# Reading a nanobody interface through its mutations

A phenylalanine on a helix is the landmark of this site, which also includes a neighbouring lysine and glutamate and a short glycine-containing loop. The target is a gamma-glutamylcyclotransferase family protein from Limnohabitans sp. Rim8, possibly one domain of it, and the binder is a nanobody. Every structure here, and every gain or loss, is a computed estimate rather than a measurement.

Target sequence: MNYYIFIYGTLLPGLGLHPHMLGGLWVADARCHAHLYDLGEYPGMTRSMPGDPSCVTGEVYTVDESHLHRLDELEGLVPGNDEASLYLRQRITLVNPGNLLSFEVWGYFYNGSLTGCPRIHSGDYKEYLSCKFSGLRE

Starting nanobody: QVQLVESGGGLVQAGDSLRLSCAASGRIFYIFEMGWFRQAPGKERERVASIRWDKDKPDYADSVKGRFTISRDNAKRTLYLQMNTLKPEDTAVYYCAALDIHGRIYWGQGTQVTVSS

Co-folded model of the target and the binder:
Amino acid sequence: MNYYIFIYGTLLPGLGLHPHMLGGLWVADARCHAHLYDLGEYPGMTRSMPGDPSCVTGEVYTVDESHLHRLDELEGLVPGNDEASLYLRQRITLVNPGNLLSFEVWGYFYNGSLTGCPRIHSGDYKEYLSCKFSGLRE
Amino acid sequence: QVQLVESGGGLVQAGDSLRLSCAASGRIFYIFEMGWFRQAPGKERERVASIRWDKDKPDYADSVKGRFTISRDNAKRTLYLQMNTLKPEDTAVYYCAALDIHGRIYWGQGTQVTVSS
Repeated sequence: MNYYIFIYGTLLPGLGLHPHMLGGLWVADARCHAHLYDLGEYPGMTRSMPGDPSCVTGEVYTVDESHLHRLDELEGLVPGNDEASLYLRQRITLVNPGNLLSFEVWGYFYNGSLTGCPRIHSGDYKEYLSCKFSGLRE
Repeated sequence: QVQLVESGGGLVQAGDSLRLSCAASGRIFYIFEMGWFRQAPGKERERVASIRWDKDKPDYADSVKGRFTISRDNAKRTLYLQMNTLKPEDTAVYYCAALDIHGRIYWGQGTQVTVSS
């Protein structure tokens, strides 16, 4: 059984955790209705209210069930215990789903404290890192 | 760790060309982006040009477009900045910088470029 998974942070191509996506198949560039935060070593997205225009930029992959479980472990998901989980895997809402409209697409939502964490208003983690590098403000 | 060493700075006249080099050593296979920055006396440091490893085209500050060209030689582990048609306002200390795949930023010590009119 294959799953559609949206990635938006360090799993993206060119970033440090991307090797964990090997064996999956790239489907599309995509945007998700969510807020994005800088958590220090990696980003996290959180749910937004209906009607909030904020989006997170990422990519959708298909992965098999064993691959999905490895991603869950990497993201600190504790089966059956949401309160202990660092991220929660939940269904997402794509901005312009196109051919993905008929499918459940999953993403990892940060489940910890946001105190002191900057908001990434652009929703684009790669651009955020590059802008910090350039000295430009997000 | 990534270590960056700039060279090629100097004193030139307006209209001249100059080529800066940045030798990278250490864990250079983990680099996401590299670039050239400059700081003139009394001014904030600014990006001049940069190359992301995941993009085809370099990015340039408007003030240098068409005059400066950033390039890299992966075999020599070297980043270059070709500076043509230099102007007095290009006078600054030029820094090489790298952004690794974990979001860490590394700086060289800088090389002085002075353009007299």

Residues are numbered sequentially along each chain, without an antibody numbering scheme. At the start, the binder's Glu33, Phe37, Ala97, Leu99 and Ile105 surround that phenylalanine, the target's Phe133. The binder's CDR2 loop faces target Lys126 and Glu127, while its CDR3 reaches the loop around target Gly16. All mutations are in the binder, and each variant is built on, and compared with, the best design so far.

## 1. I101K

What does I101K do in CDR3? It ranks better and becomes the best design so far. Ile101 rests against target Leu15 and Gly16, with a backbone-to-backbone hydrogen bond to Gly16. Lysine keeps all of this and also reaches target Gly14, so its long, flexible chain may follow the loop more easily than a branched one.

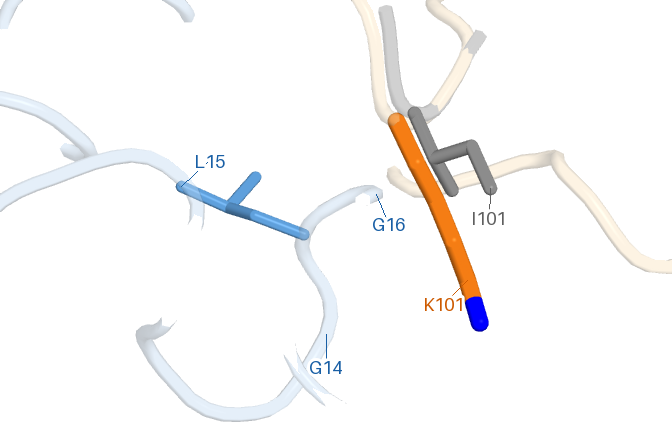
I101K beside target Gly14, Leu15 and Gly16, with the old side chain in gray, the new one in orange and the target's residues in blue. Each close-up shows one of several predicted models, with close polar atoms joined by dashes; only those that persist from model to model count as bonds in the text.

## 2. G35L and I105F

How do G35L in CDR1 and I105F in CDR3 fare together? The variant scores far below the best design so far and is dropped. Gly35 only grazes target Phe133, while Ile105 lies against it. With both enlarged, the nanobody cannot be placed reliably. Crowding around the ring is plausible, but this variant cannot separate the two mutations.

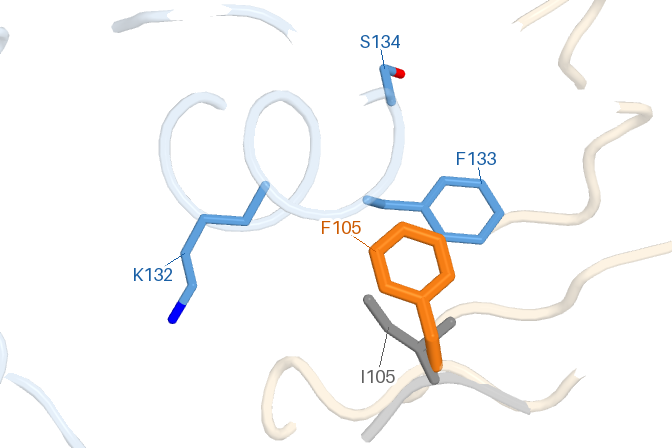
I105F near target Lys132, Phe133 and Ser134, with the variant overlaid on the earlier design's pose.

## 3. G35I

What happens with G35I alone? It also ranks far worse, and Gly35 stays. The glycine's faint contact with target Phe133 again gives way to an uncertain binding arrangement. Since both variants with a bulky residue here fall so far, the absence of a side chain probably leaves room for the ring or for the binder's own packing.

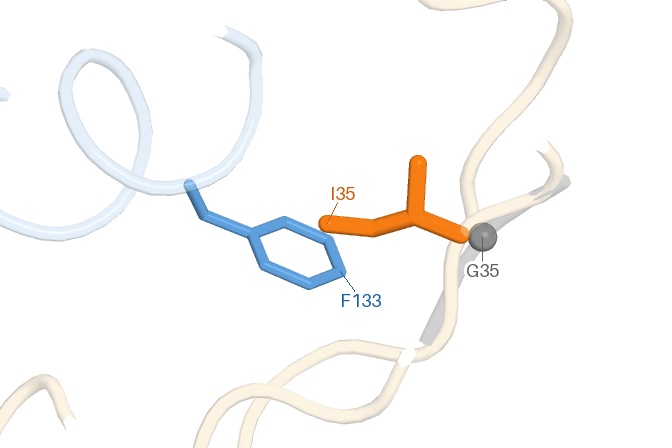
G35I near target Phe133, superimposed on the earlier design's pose.

## 4. E33I

How does CDR1 respond to E33I? The modelled interaction gets weaker, so Glu33 is kept. Glutamate hydrogen-bonds to target Ser130 and leans on Phe133, whereas isoleucine touches both but cannot make that bond.

The surroundings shift too. Binder Phe32 and Phe37 gain target Leu129 and Leu136 respectively, and binder Glu44 forms a salt bridge with target Arg137. Meanwhile, binder Leu99, His102 and Ile105 lose target Leu129, Gly16 and Phe133 respectively. The hydrogen bond may help hold the helix in position against CDR3.

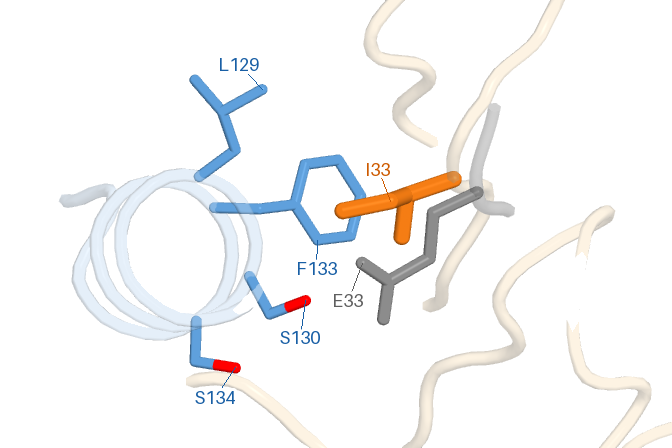
E33I among target Leu129, Ser130, Phe133 and Ser134.

## 5. K55H

What follows from K55H in CDR2? The variant comes out far behind in the prediction and is set aside. Lys55 forms a salt bridge with target Glu127, and with histidine no dependable model of the complex emerges. Histidine is shorter and mostly uncharged at neutral pH, which likely makes it a poor partner for the glutamate.

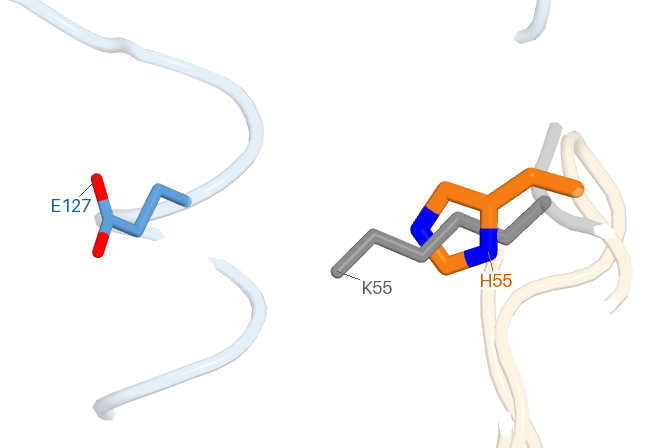
K55H with target Glu127.

## 6. H102F

Where does H102F in CDR3 leave the design? It scores above the best design so far and is carried forward with Lys101. Both rings lie against target Gly16, while binder Lys101 loses its packing there. Glycine leaves its backbone exposed, which may suit a flat, nonpolar ring, although the contacts alone do not explain the gain.

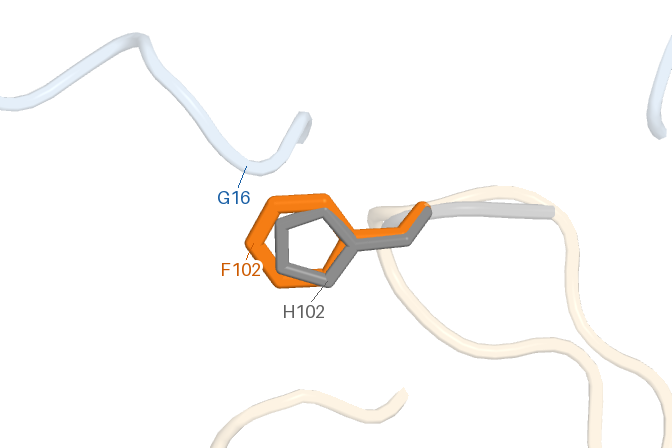
H102F next to target Gly16.

## 7. D54E

What is the effect of D54E in CDR2? It ranks worse, and Asp54 remains. Either acid forms a salt bridge with target Lys126. With glutamate, however, binder Lys55 loses its bridge to target Glu127, even as binder Glu33 gains packing against target Ser130. The longer side chain may preserve its own pairing at its neighbour's expense.

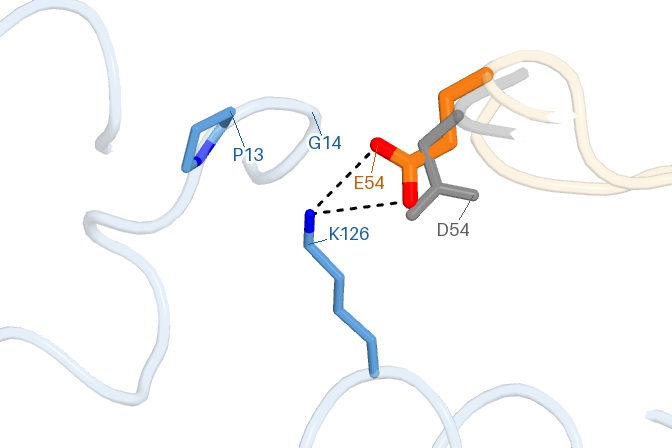
D54E near target Pro13, Gly14 and Lys126.

## 8. D54G

And how does D54G fare? The modelled interaction gets much weaker, and the mutation is discarded. Glycine has no acidic group to pair with target Lys126, and the prediction no longer settles on a trustworthy placement. It may also loosen the loop. Together, the variants at this position suggest that both charge and length matter.

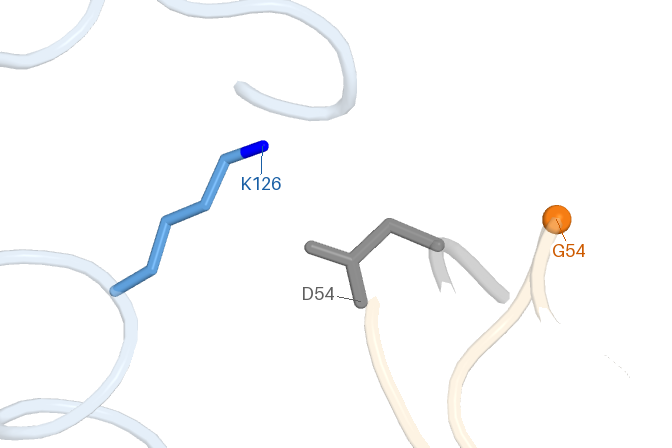
D54G near target Lys126, laid over the earlier design's pose.

## 9. P58T

What comes of P58T, further along CDR2? It scores far below the best design so far, so proline stays. Neither residue touches the target consistently. Yet binder Lys55 again loses its salt bridge with target Glu127, while binder Glu33 gains packing against target Ser130. Proline restricts the backbone, so it may shape the loop that presents Lys55.

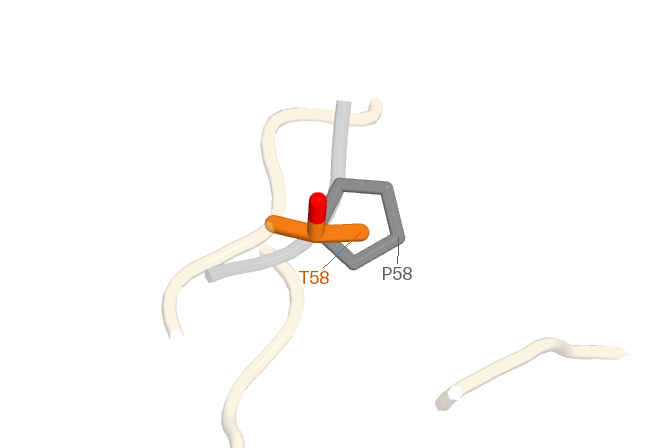
P58T, with no target residue close enough to be drawn.

## 10. E33I

What does E33I do now that Phe102 is present? It comes out behind in the prediction and is not kept. Isoleucine touches target Ser130 and Phe133 but gives up the hydrogen bond to Ser130. Binder Phe32, Phe37 and Glu44 gain contact with target Leu129, Leu136 and Arg137 respectively. These gains apparently do not compensate, as binder Phe37 leaves target Ser134, Leu99 leaves Leu129 and Ile105 leaves Phe133.

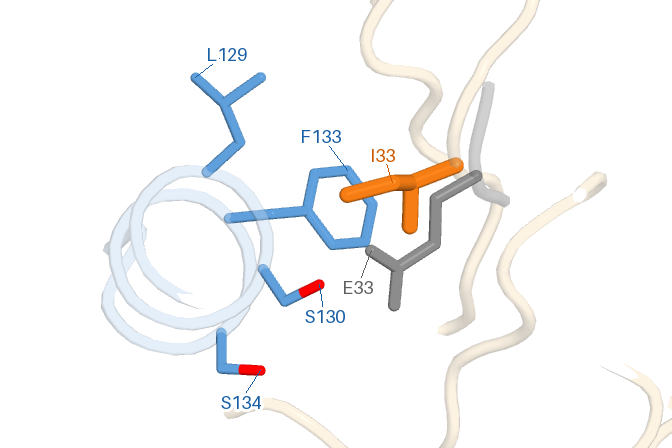
E33I with target Leu129, Ser130, Phe133 and Ser134.

## 11. K55N

How does CDR2 take K55N? The variant ranks worse, and Lys55 is retained. Short, neutral asparagine loses the salt bridge with target Glu127 and finds no lasting contact in its place. Binder Glu33 gains packing against target Ser130, while binder Arg52 moves close to target Lys126, a potentially repulsive meeting of positive charges. Both replacements for Lys55 point to the value of a long, positively charged side chain.

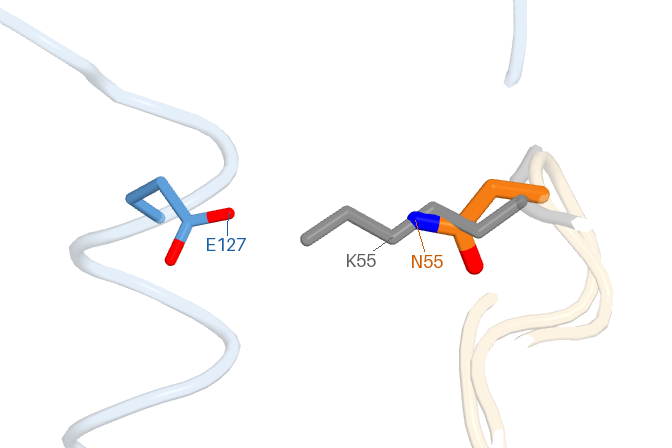
K55N with target Glu127.

## 12. A98L

What does A98L change in CDR3? The modelled interaction gets stronger, and Leu98 joins the best design so far. Alanine and leucine alike only brush target Phe133, so the contacts offer no explanation. Leucine might support CDR3 by packing within the binder.

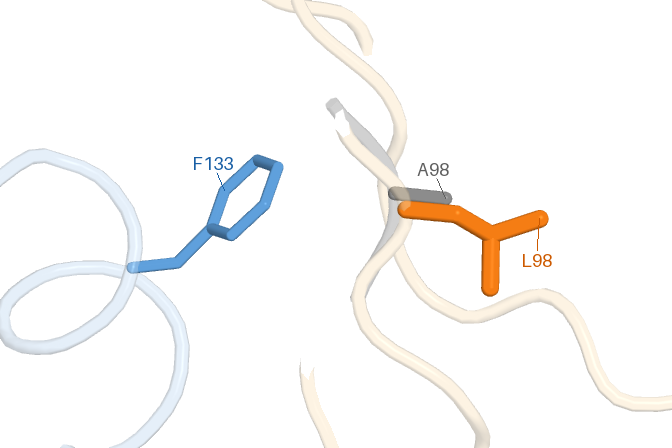
A98L near target Phe133.

## 13. K101G and F102M

What happens when K101G and F102M enter CDR3 together? The variant comes out ahead in the prediction, and both mutations are carried forward. Gly101 gives up lysine's contacts with target Gly14 and Leu15 but keeps the backbone hydrogen bond to Gly16, which needs no side chain. Met102 lies against Gly16, as phenylalanine did.

Binder Tyr30, in CDR1, now meets target Gly16 and Pro19. A slimmer CDR3 may let it approach, but neither mutation can be credited separately.

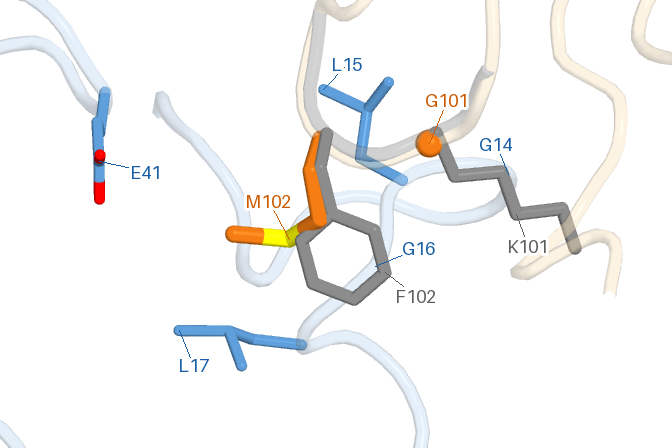
K101G and F102M near target Gly14, Leu15, Gly16, Leu17 and Glu41.

## 14. E33I

How does E33I fare alongside the remodelled CDR3? It scores below the best design so far, and Glu33 stays. Both side chains touch target Ser130 and Phe133, but only glutamate hydrogen-bonds to the serine. Binder Phe32 and Phe37 again gain target Leu129 and Leu136, and binder Glu44 pairs with target Arg137. Binder Phe37 loses target Ser134, and Ile105 loses Phe133. The same setback in different backgrounds supports a polar anchor here.

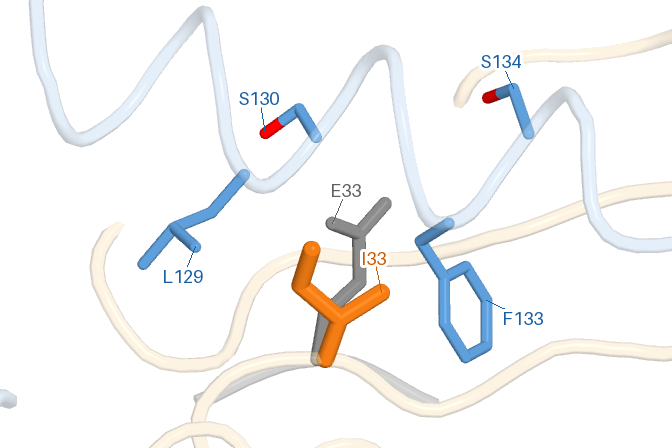
E33I beside target Leu129, Ser130, Phe133 and Ser134.

## 15. A97I

What results from A97I in CDR3? It ranks far worse, so alanine is kept. Both residues lie against target Phe133, and the contacts do not account for the drop. As at binder position 35, a branched side chain may be too large for the space beside the ring.

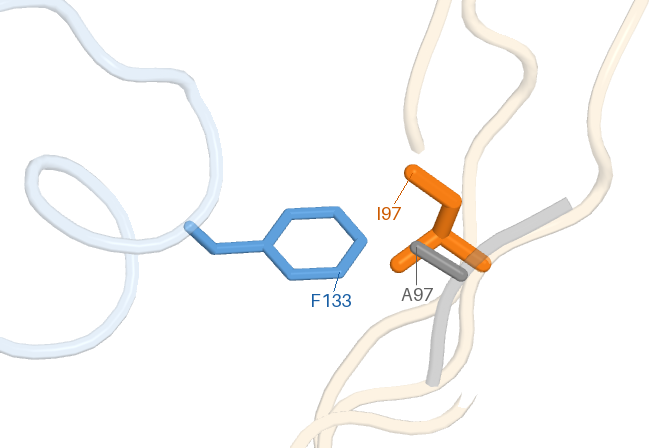
A97I against target Phe133.

## What this target wants from a binder

The best design overall is variant 13, which differs from the start by A98L, I101G and H102M. It ranks far better than the starting nanobody, and its interface is predicted with confidence.

Final nanobody: QVQLVESGGGLVQAGDSLRLSCAASGRIFYIFEMGWFRQAPGKERERVASIRWDKDKPDYADSVKGRFTISRDNAKRTLYLQMNTLKPEDTAVYYCALLDGMGRIYWGQGTQVTVSS

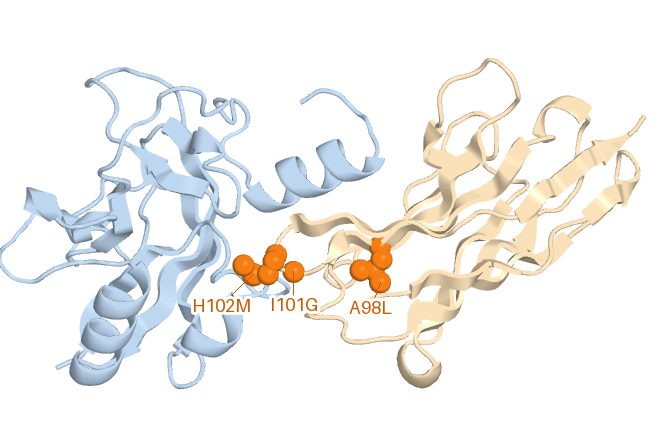
The whole final complex, with the target in pale blue, the binder in pale orange and the side chains that differ from the start as orange spheres.

Around target Phe133, the predictions favor a nonpolar cradle of binder Phe37, Leu99 and Ile105, with small residues at Gly35 and Ala97 and leucine at nearby position 98. Beside it, they favor binder Glu33 hydrogen-bonding to target Ser130.

At the charged patch, they favor the short acid of binder Asp54 opposite target Lys126, and the long, positive Arg52 and Lys55 opposite target Glu127, with Pro58 probably shaping that loop. At target Gly16, they favor a backbone hydrogen bond from binder position 101 and a nonpolar side chain at 102, with binder Phe29 and Tyr30 also covering the target's loop.

The changes to avoid, by these predictions, are added bulk at binder positions 35 and 97, trading the Ser130 hydrogen bond for nonpolar contact, and disturbing the CDR2 salt bridges, whether directly or through a neighbouring residue.